Q: A glutamate on one of the target's helices is ringed by backbone hydrogen bonds from an antibody loop. The target is region 4 of Sigma-70 from Blautia, and the binder is an antibody Fv.

Target sequence: MPHGSGGGDLSGYAARMDELERKIIKARYKRIQILKEIRDHIERMEDENEKDVLVYRYIRNMKWEDIAVKMNYRRQHVLRIHGKALINFKM

Starting design: VH: DVQLVESGGGLVQPGGSRKLSCAASGFSIDDAYLHWVRQAPEMGLEWVAYISGYLNVEYYGDTVKGRFTISRDNPKNTLFLQMTSLRSEDTAMYYCAREDNDPPGAWNAIAYWGQGTSVTVSS VL: NIMLTQSPSSLAVSAGERVTMSCKSTQSLYSRWIEYYLLAWYQQKPGQSPKLLIYWASYRASGVPDRFTGSGSGTDFTLTINSVQPEDLAVYYCHQGLGDTTFGGGTKLEIK

Predicted complex (target, then binder):
């Protein structure tokens, strides 16, 4: 037990755990909302290959080799698409 | 309770400018997707602009791009629409609106709407 | 630009009847990220602001009666009212949240 060794600490311990849980929930919420904003910006791009490369790389966290296999392109071509995608993603 | 209250409408001459305000209450606008949607008399809904939440990215409809600017003042919990170079076809009821964010990150639908403020562009 | 075409432009029915209306987009509304179609339906009663009815093509918003059902996929979507009530007099708009964010032209529902 990290903190409680007697009966008198249970309410204080519970209050501290409630506070920590609220901070964790708030941080997770913010991360989800920022990812939504990035996704929505990607979805407004015109080129489907550029959208796919950004999603696979930064949202799905895929390695370049795996992206190349999934898209049926050579790795170098995926990197070329990625370069164009970063230019077109800029706000 | 979520509430959006628009103001700043009225009669404006062609070529003029007008700044609309939307006072938000019951939620913080800091992370909200906020929209302006307009409706000309006896016409359908036309999306005008939205501003994203934390990243503050602005998007505009083709008919207003270059003439209108969406912005927010997070400390005042207020959304704005700065309109310039107004035309008769900009005559409409202007609604302030918010996307739903429950569950977080999943929604692209506009769940909360104000009552609107009327803008008339006429000589 | 993604365009939405609604049909019919208007219709009139008796209370208790089943009504369907269509929304057709020029491109698929599928989001590969959330794996849903980003199509919503709104109800606007006379003199009122729009109200969200359906999101993700088929999910009812909170407080929306069971008689409202959204369906469809790809580019073809339908709003169904299974037993129309007098208070359903409104214009119904579809809306896409993918890309440039647009509304359809609306379908006016009248009750005889």
């Amino acid at each position: 037990m990290p903190h409680g060794s007697g009966g008198g600490d249970l309410s204080g311990y519970a209050a501290r755990m409630d506070e920590l849980e609220r901070k964790i929930i708030k941080a997770r919420y913010k991360r989800i909302q920022i990812l939504k904003e990035i996704r929505d910006h990607i979805e407004r791009m015109e080129d489907e290959n550029e959208k796919d490369v950004l999603v696979y790389r930064y949202i799905r966290n895929m390695k370049w080799e795996d992206i190349a296999v999934k898209m049926n392109y050579r790795r170098q071509h995926v990197l070329r698409i990625h370069g164009k995608a970063l230019i077109n993603f800029k706000m | 309770d979520v509430q959006l209250v628009e103001s700043g409408g009225g009669l404006v001459q062609p070529g003029g400018s007008r700044k609309l305000s939307c006072a938000a209450s019951g939620f913080s606008i800091d992370d909200a997707y906020l929209h302006w949607v307009r409706q000309a008399p006896e016409m359908g809904l036309e999306w005008v602009a939205y501003i994203s939440g934390y990243l503050n990215v602005e998007y505009y409809g083709d008919t207003v791009k270059g003439r209108f600017t969406i912005s927010r003042d997070n400390p005042k919990n207020t959304l704005f629409l700065q309109m310039t170079s107004l035309r008769s076809e900009d005559t409409a009821m202007y609604y302030c609106a918010r996307e739903d964010n429950d569950p977080p990150g999943a929604w692209n639908a506009i769940a909360y709407w104000g009552q609107g403020t009327s803008v008339t562009v006429s000589s | 630009n993604i365009m939405l075409t609604q049909s019919p432009s208007s219709l009139a029915v008796s209370a208790g009847e089943r009504v369907t209306m269509s929304c057709k987009s020029t491109q698929s509304l599928y989001s590969r990220w959330i794996e849903y179609y980003l199509l919503a339906w709104y109800q606007q009663k006379p003199g009122q602001s729009p109200k969200l009815l359906i999101y993700w093509a088929s999910y009812r918003a909170s407080g929306v009666p069971d008689r409202f059902t959204g369906s469809g996929s790809g580019t073809d979507f339908t709003l169904t009212i299974n037993s129309v009530q007098p208070e359903d007099l409104a214009v119904y708009y579809c809306h896409q949240g993918l890309g440039d964010t647009t509304f359809g032209g609306g379908t006016k529902l009248e009750i005889k």

How do they meet?

A: All structures and binding effects here are inferred by computation, not observed. Numbering is sequential along each chain; binder residues carry VH or VL, and the rest belong to the target. That glutamate is E37, held by the backbone of VH G53, VH Y54 and VH L55 and by VH S52, all in CDR-H2. CDR-H3 reaches Y29, K36, R39 and D40, while VL covers a charged stretch from R39 to D52, plus V55. Each step modifies the working design, the best so far, and is compared with it.

Q: What happens with VH Y54N and VH N101I?

A: The pair ranks lower. VH Y54 lies against K30, Q33 and I34, and VH N101 in CDR-H3 hydrogen-bonds to Y29. Asparagine offers less packing surface and isoleucine has no polar side chain, but the variant cannot be placed reliably, and either could be responsible.

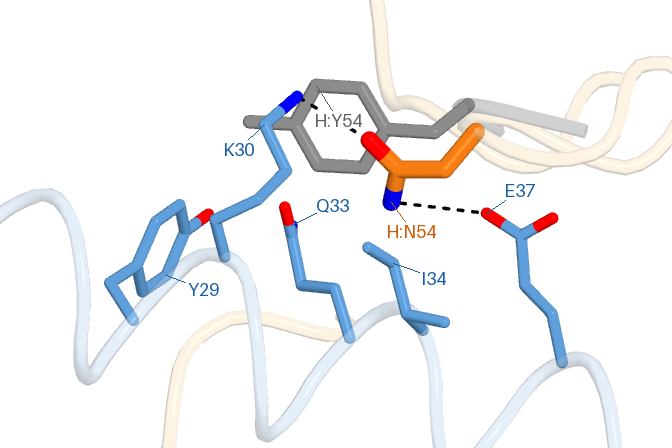
VH Y54N near Y29, K30, Q33, I34 and E37, with the old side chain gray, the new one orange and target residues blue. These views use one predicted model apiece and draw its polar contacts as dashes; a bond that most other predictions lack is treated as absent in the text.

Q: And VL G97S, in CDR-L3?

A: It is predicted to be damaging. VL G97 has no lasting contact with the target, so contacts do not explain why the binding mode becomes uncertain. The loop may need glycine's flexibility or small size.

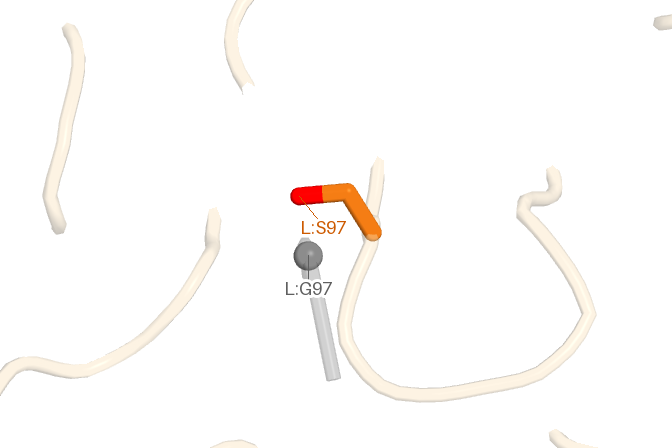
VL G97S, with no target residue close enough to draw.

Q: How does VL R32K fare in CDR-L1?

A: It ranks lower. VL R32 forms salt bridges with E48 and D52, close to the like-charged K51. Lysine keeps the charge but yields no dependable model, suggesting that arginine's broad guanidinium group is better at spanning these carboxylates.

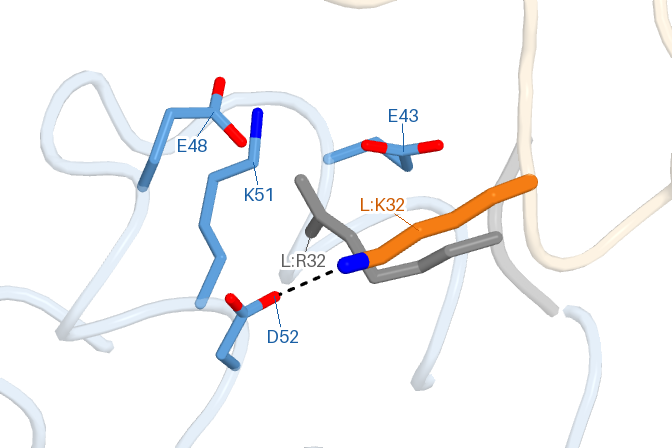
VL R32K beside E43, E48, K51 and D52.

Q: What about VH N101M with VL D100Q?

A: Together they are predicted to be severely damaging, and the complex is left ill-defined. Methionine cannot reproduce the hydrogen bond from VH N101 to Y29, while glutamine removes a negative charge from VL D100, which only grazes R44. Their effects cannot be separated.

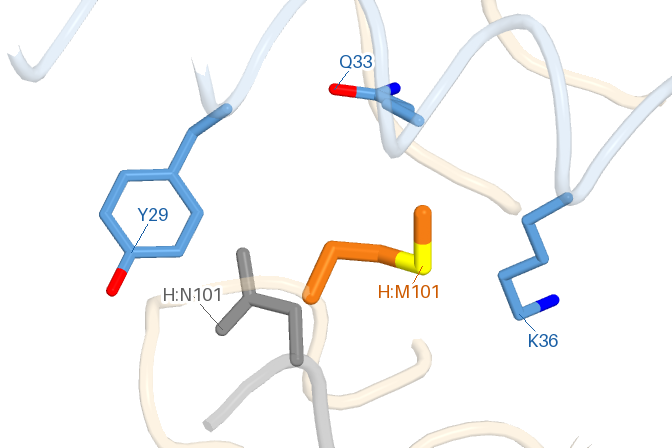
VH N101M near Y29, Q33 and K36.

Q: Take VH N108Y and VL W33E.

A: This variant ranks far lower. VH N108 hydrogen-bonds to D40, and VL W33 rests on R39 and V55. No convincing arrangement emerges afterwards. Tyrosine may crowd the first site, or glutamate may be a poor replacement for a large ring beside valine.

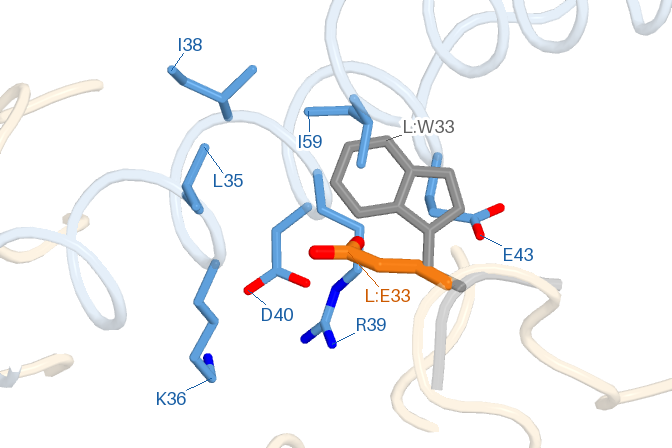
VL W33E laid onto the earlier design's pose, with L35, K36, I38, R39, D40, E43 and I59.

Q: What does VL G99L do?

A: The substitution is predicted to be highly damaging. VL G99 in CDR-L3 hydrogen-bonds to R44 through its backbone. Leucine has the same backbone groups, but its bulk may prevent that close approach; the model is too uncertain to show it.

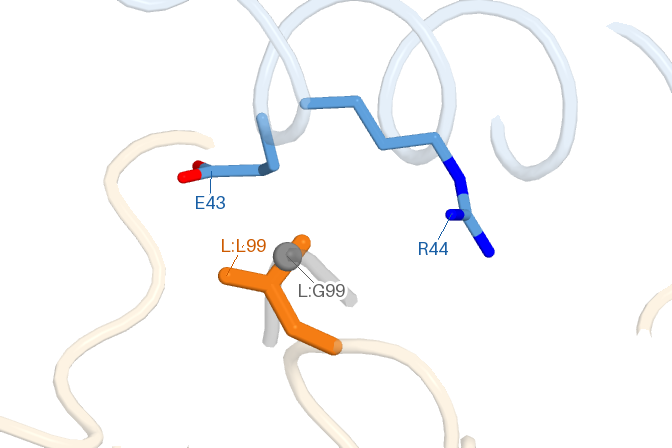
VL G99L next to E43 and R44.

Q: And VL T101E, in the same loop?

A: It ranks much lower, with no trustworthy placement on the target. VL T101 only brushes R44. A glutamate near an arginine might seem attractive, and the contacts do not explain the result. Proximity alone does not make a salt bridge.

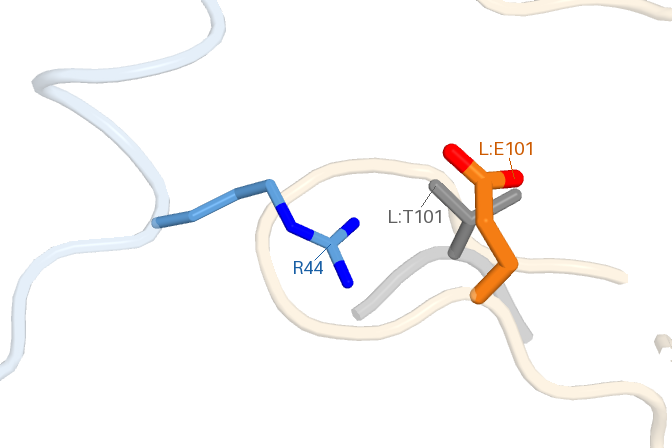
VL T101E near R44.

Q: What comes of VL L38Y with VL L98K?

A: The pair is predicted to be advantageous and enters the working design. VL L38 in CDR-L1 has no steady contact, whereas tyrosine just reaches D40 and E43. VL L98 packs against E43, which lysine only skims. Both bring polar groups toward an acidic patch, a plausible benefit that neither can claim alone.

CDR-H3 also adjusts. VH N101 gains a backbone hydrogen bond to Q33 and VH W107 packs against K36, while the VH E99 salt bridge to K36, VH P104 packing on Y29 and the VH G105 bond to R39 disappear.

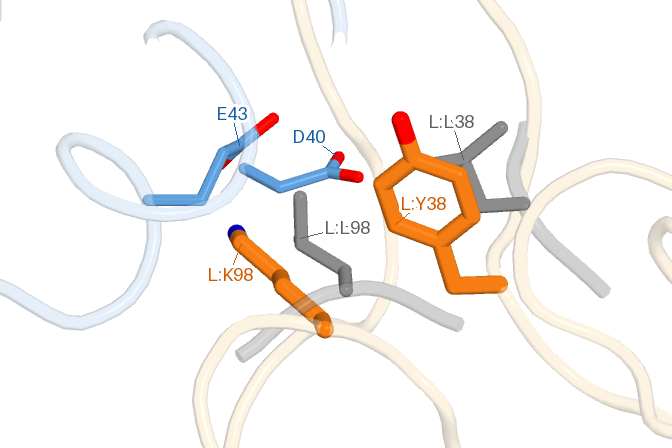
VL L98K and VL L38Y beside D40 and E43.

Q: How does VL Y38F compare?

A: It ranks lower. Removing the hydroxyl ends the light contact with D40 and E43. VH W107 gains packing with I32, but VH Y33 loses it with D40, and VL W33 with K51. This single substitution suggests that the acidic patch prefers a polar tip to a bare ring.

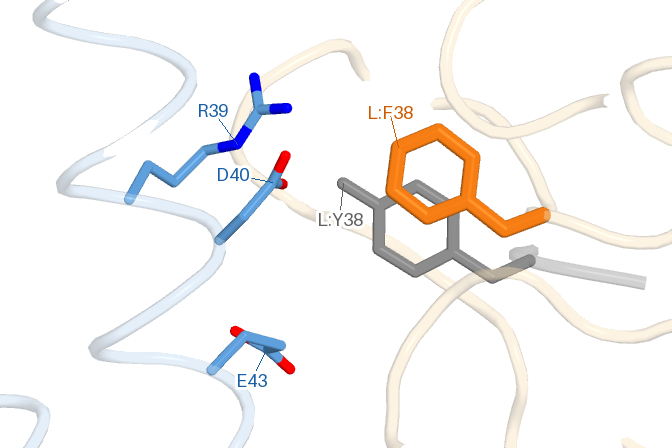
VL Y38F near R39, D40 and E43.

Q: What about VH L55T and VH N56G in CDR-H2?

A: They are predicted to be very damaging. VH L55 nestles against I34, E37 and M91 while its backbone bonds to E37; VH N56 is barely in contact with E37. The variant has no clear binding mode. A shorter, branched threonine or a flexible glycine could unsettle the loop around that glutamate.

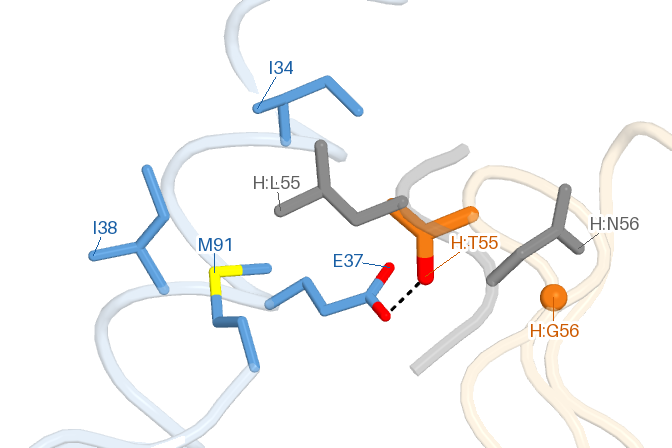
VH L55T and VH N56G with I34, E37, I38 and M91.

Q: And VH Y54I by itself?

A: That ranks far lower, and its position on the target is unresolved. Isoleucine is hydrophobic, but it probably cannot mimic the flat ring lying across K30, Q33 and I34. Branching near the backbone might also disturb the bond to E37.

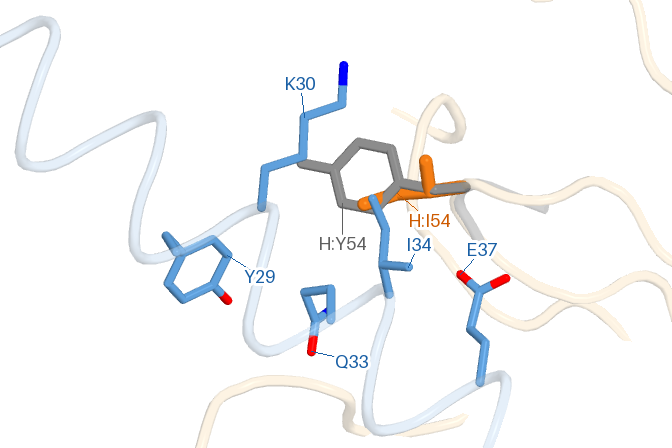
VH Y54I among Y29, K30, Q33, I34 and E37.

Q: What happens with VH Y54F and VH Y59M?

A: The combination ranks lower. Phenylalanine preserves the packing and backbone bond of VH Y54. Methionine still lies against R44 but loses the hydrogen bond and packing that VH Y59 makes with H41. Elsewhere, VH E99 regains its salt bridge to K36 and VL W33 leaves K51. Losing H41 is a likely cost, though neither substitution is isolated.

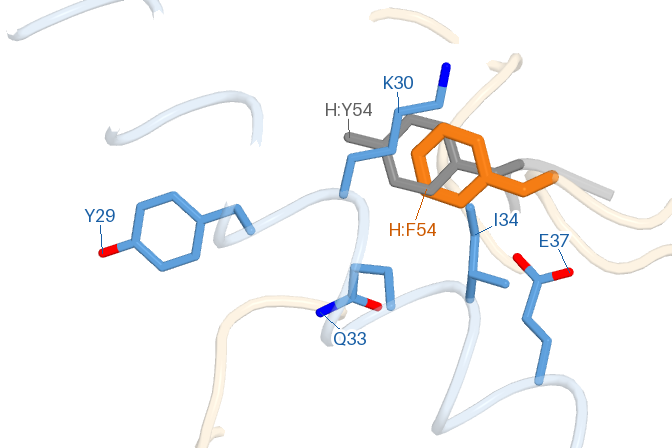
VH Y54F beside Y29, K30, Q33, I34 and E37.

Q: How do VH G53T and VH L55N fare?

A: They are predicted to be tolerated, ranking about level, and the working design stays as it is. Both keep their backbone bonds to E37 and add side-chain hydrogen bonds to it, but the leucine's packing with I34 and M91 goes. VH D31 and VH Y33 trade bonds with Y29 and D40, respectively, for contacts with Q33. Gains and losses appear to cancel.

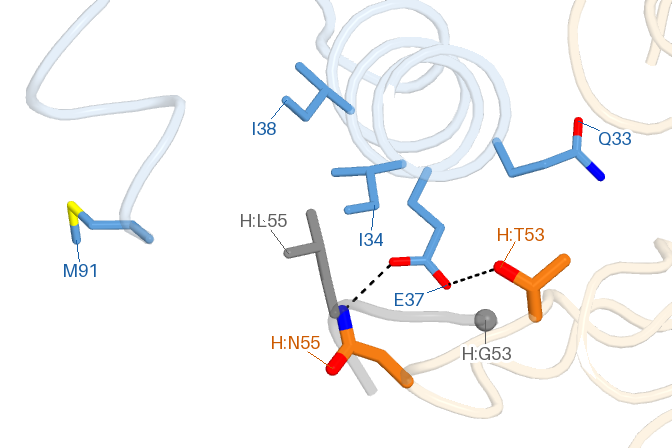
VH L55N and VH G53T with Q33, I34, E37, I38 and M91.

Q: And VH G53A alone?

A: It is predicted to be damaging, although the backbone bond to E37 survives. VH D31 loses its bond to Y29, and VH Y33 shifts its packing from D40 to Q33. VH Y54 gains packing with E37 and VH E99 pairs with K36. Size alone seems an unlikely cause, given the threonine variant; alanine may shift the interface without adding a compensating hydrogen bond.

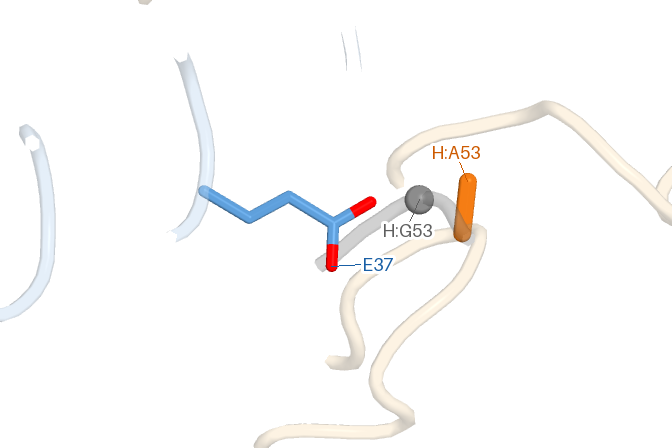
VH G53A next to E37.

Q: What about VL W33Y with VL T101P?

A: This pair ranks higher and is carried forward. In the working design, VL W33 packs against I42, E43, K51 and V55. Tyrosine gives up I42, keeps the others, and adds packing and hydrogen bonds with D52, including its backbone. Proline lightly touches R44, where threonine by now has no stable contact.

VL R32 also gains a bond to the backbone of E48, and VL Y38 now packs and hydrogen-bonds with E43. A ring with a hydroxyl seems well suited to this partly acidic surface, but proline may contribute by shaping CDR-L3.

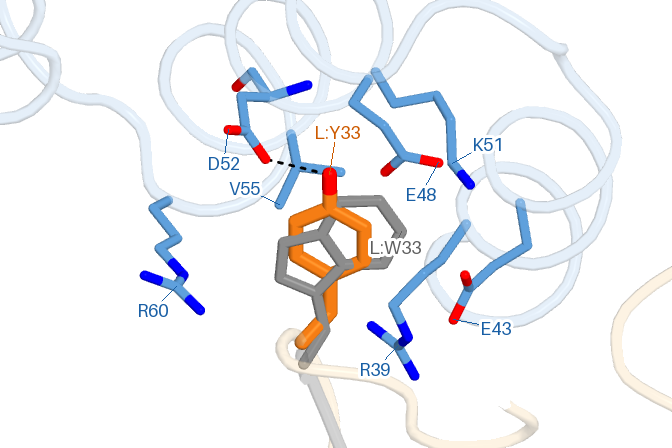
VL W33Y with R39, E43, E48, K51, D52, V55 and R60.

Q: What do VH N56Y and VL R32P do?

A: The prediction is that they are severely damaging, with no reliable complex. Proline cannot supply the salt bridges of VL R32 to E48 and D52 or its bond to the E48 backbone. That fits the lysine result, although a bulky tyrosine at VH N56, on the fringe of E37, may also hurt.

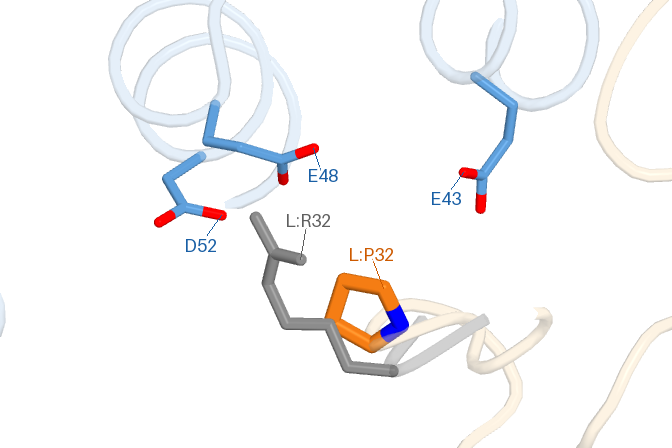
VL R32P near E43, E48 and D52.

Q: And VH S52H with VL I34D?

A: They rank lower. Histidine still packs against E37 and reaches D40, but exchanges serine's hydrogen bond to E37 for one to D40. VL I34 leans on R39, whereas aspartate makes no lasting contact despite its complementary charge. VH D31 and VH Y33 again turn from Y29 and D40 toward Q33. Either substitution could account for the decline.

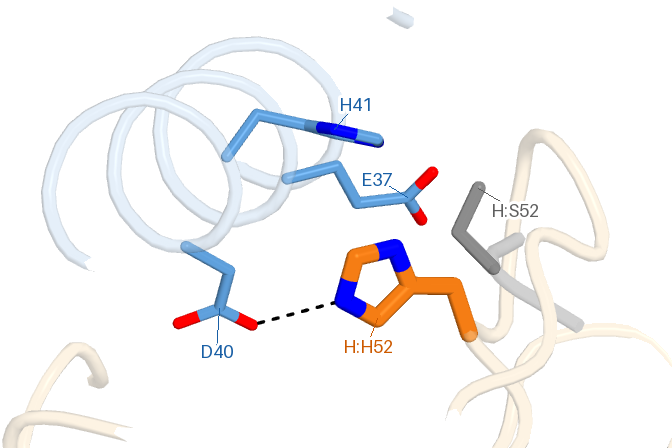
VH S52H beside E37, D40 and H41.

Q: How does VL Y38R fare?

A: It is predicted to be advantageous and joins the working design. Tyrosine packs and hydrogen-bonds with E43; arginine forms salt bridges with both D40 and E43. That pairing apparently outweighs the nearby positive charge of R39 and the loss of VH Y33 packing and the VH N108 bond at D40. VH L55 also gains contact with I38, VH N101 with Y29, and VL Y33 with R39.

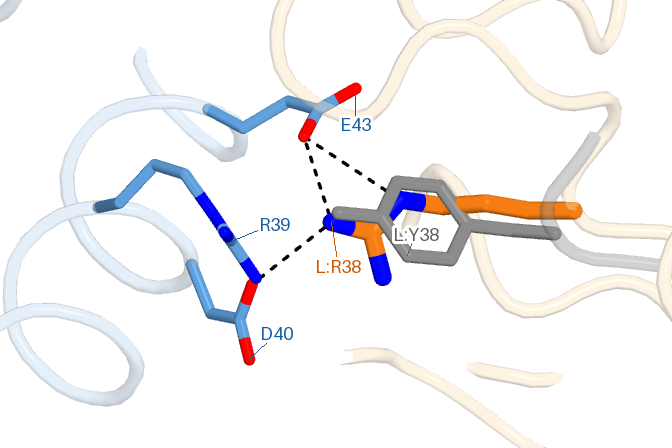
VL Y38R with R39, D40 and E43.

Q: Which design is best overall?

A: The one carrying VL W33Y, VL L38R, VL L98K and VL T101P, with VH unchanged. It ranks far higher than the start. Its predicted interface is moderately confident, and whether it really binds is unknown.

Final design: VH: DVQLVESGGGLVQPGGSRKLSCAASGFSIDDAYLHWVRQAPEMGLEWVAYISGYLNVEYYGDTVKGRFTISRDNPKNTLFLQMTSLRSEDTAMYYCAREDNDPPGAWNAIAYWGQGTSVTVSS VL: NIMLTQSPSSLAVSAGERVTMSCKSTQSLYSRYIEYYRLAWYQQKPGQSPKLLIYWASYRASGVPDRFTGSGSGTDFTLTINSVQPEDLAVYYCHQGKGDPTFGGGTKLEIK

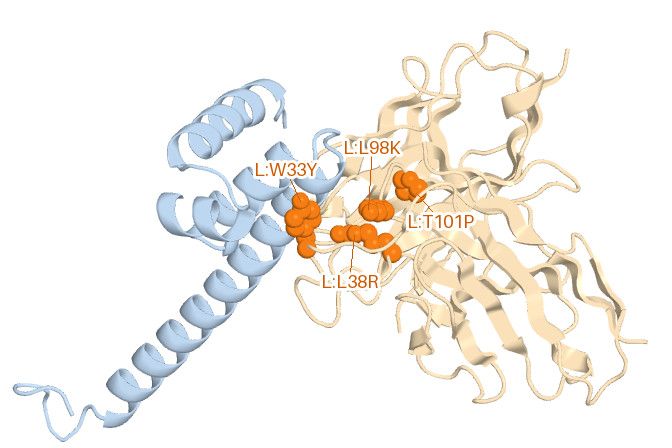
The final complex, with the target pale blue, the binder pale orange and side chains that differ from the start as orange spheres.

Q: What does this target want from a binder?

A: The predictions favor a CDR-H2 that cradles E37 with backbone hydrogen bonds and the small hydroxyl-bearing side chain of VH S52. Around it, they favor an aromatic ring at VH Y54 across K30, Q33 and I34, VH L55 against the hydrophobic I34, I38 and M91, and VH Y59 at H41. VH D31 and VH N101 supply polar partners for Y29.

On the VL side, they favor arginines that reach neighbouring carboxylates: VL R38 for D40 and E43, and VL R32 for E48 and D52. VL Y33 combines packing on V55 with hydrogen bonding to D52, and VL I34 rests against R39. The individual value of VL K98 and VL P101 remains unclear.

The substitutions to avoid, by these predictions, are lysine at VL R32, phenylalanine at VL R38, isoleucine at VH Y54, alanine at VH G53, and added side chains at VL G97 or VL G99. Acidic residues placed near the target's arginines also appear only in lower-ranking variants, so charge seems to help only where the geometry lets it pair.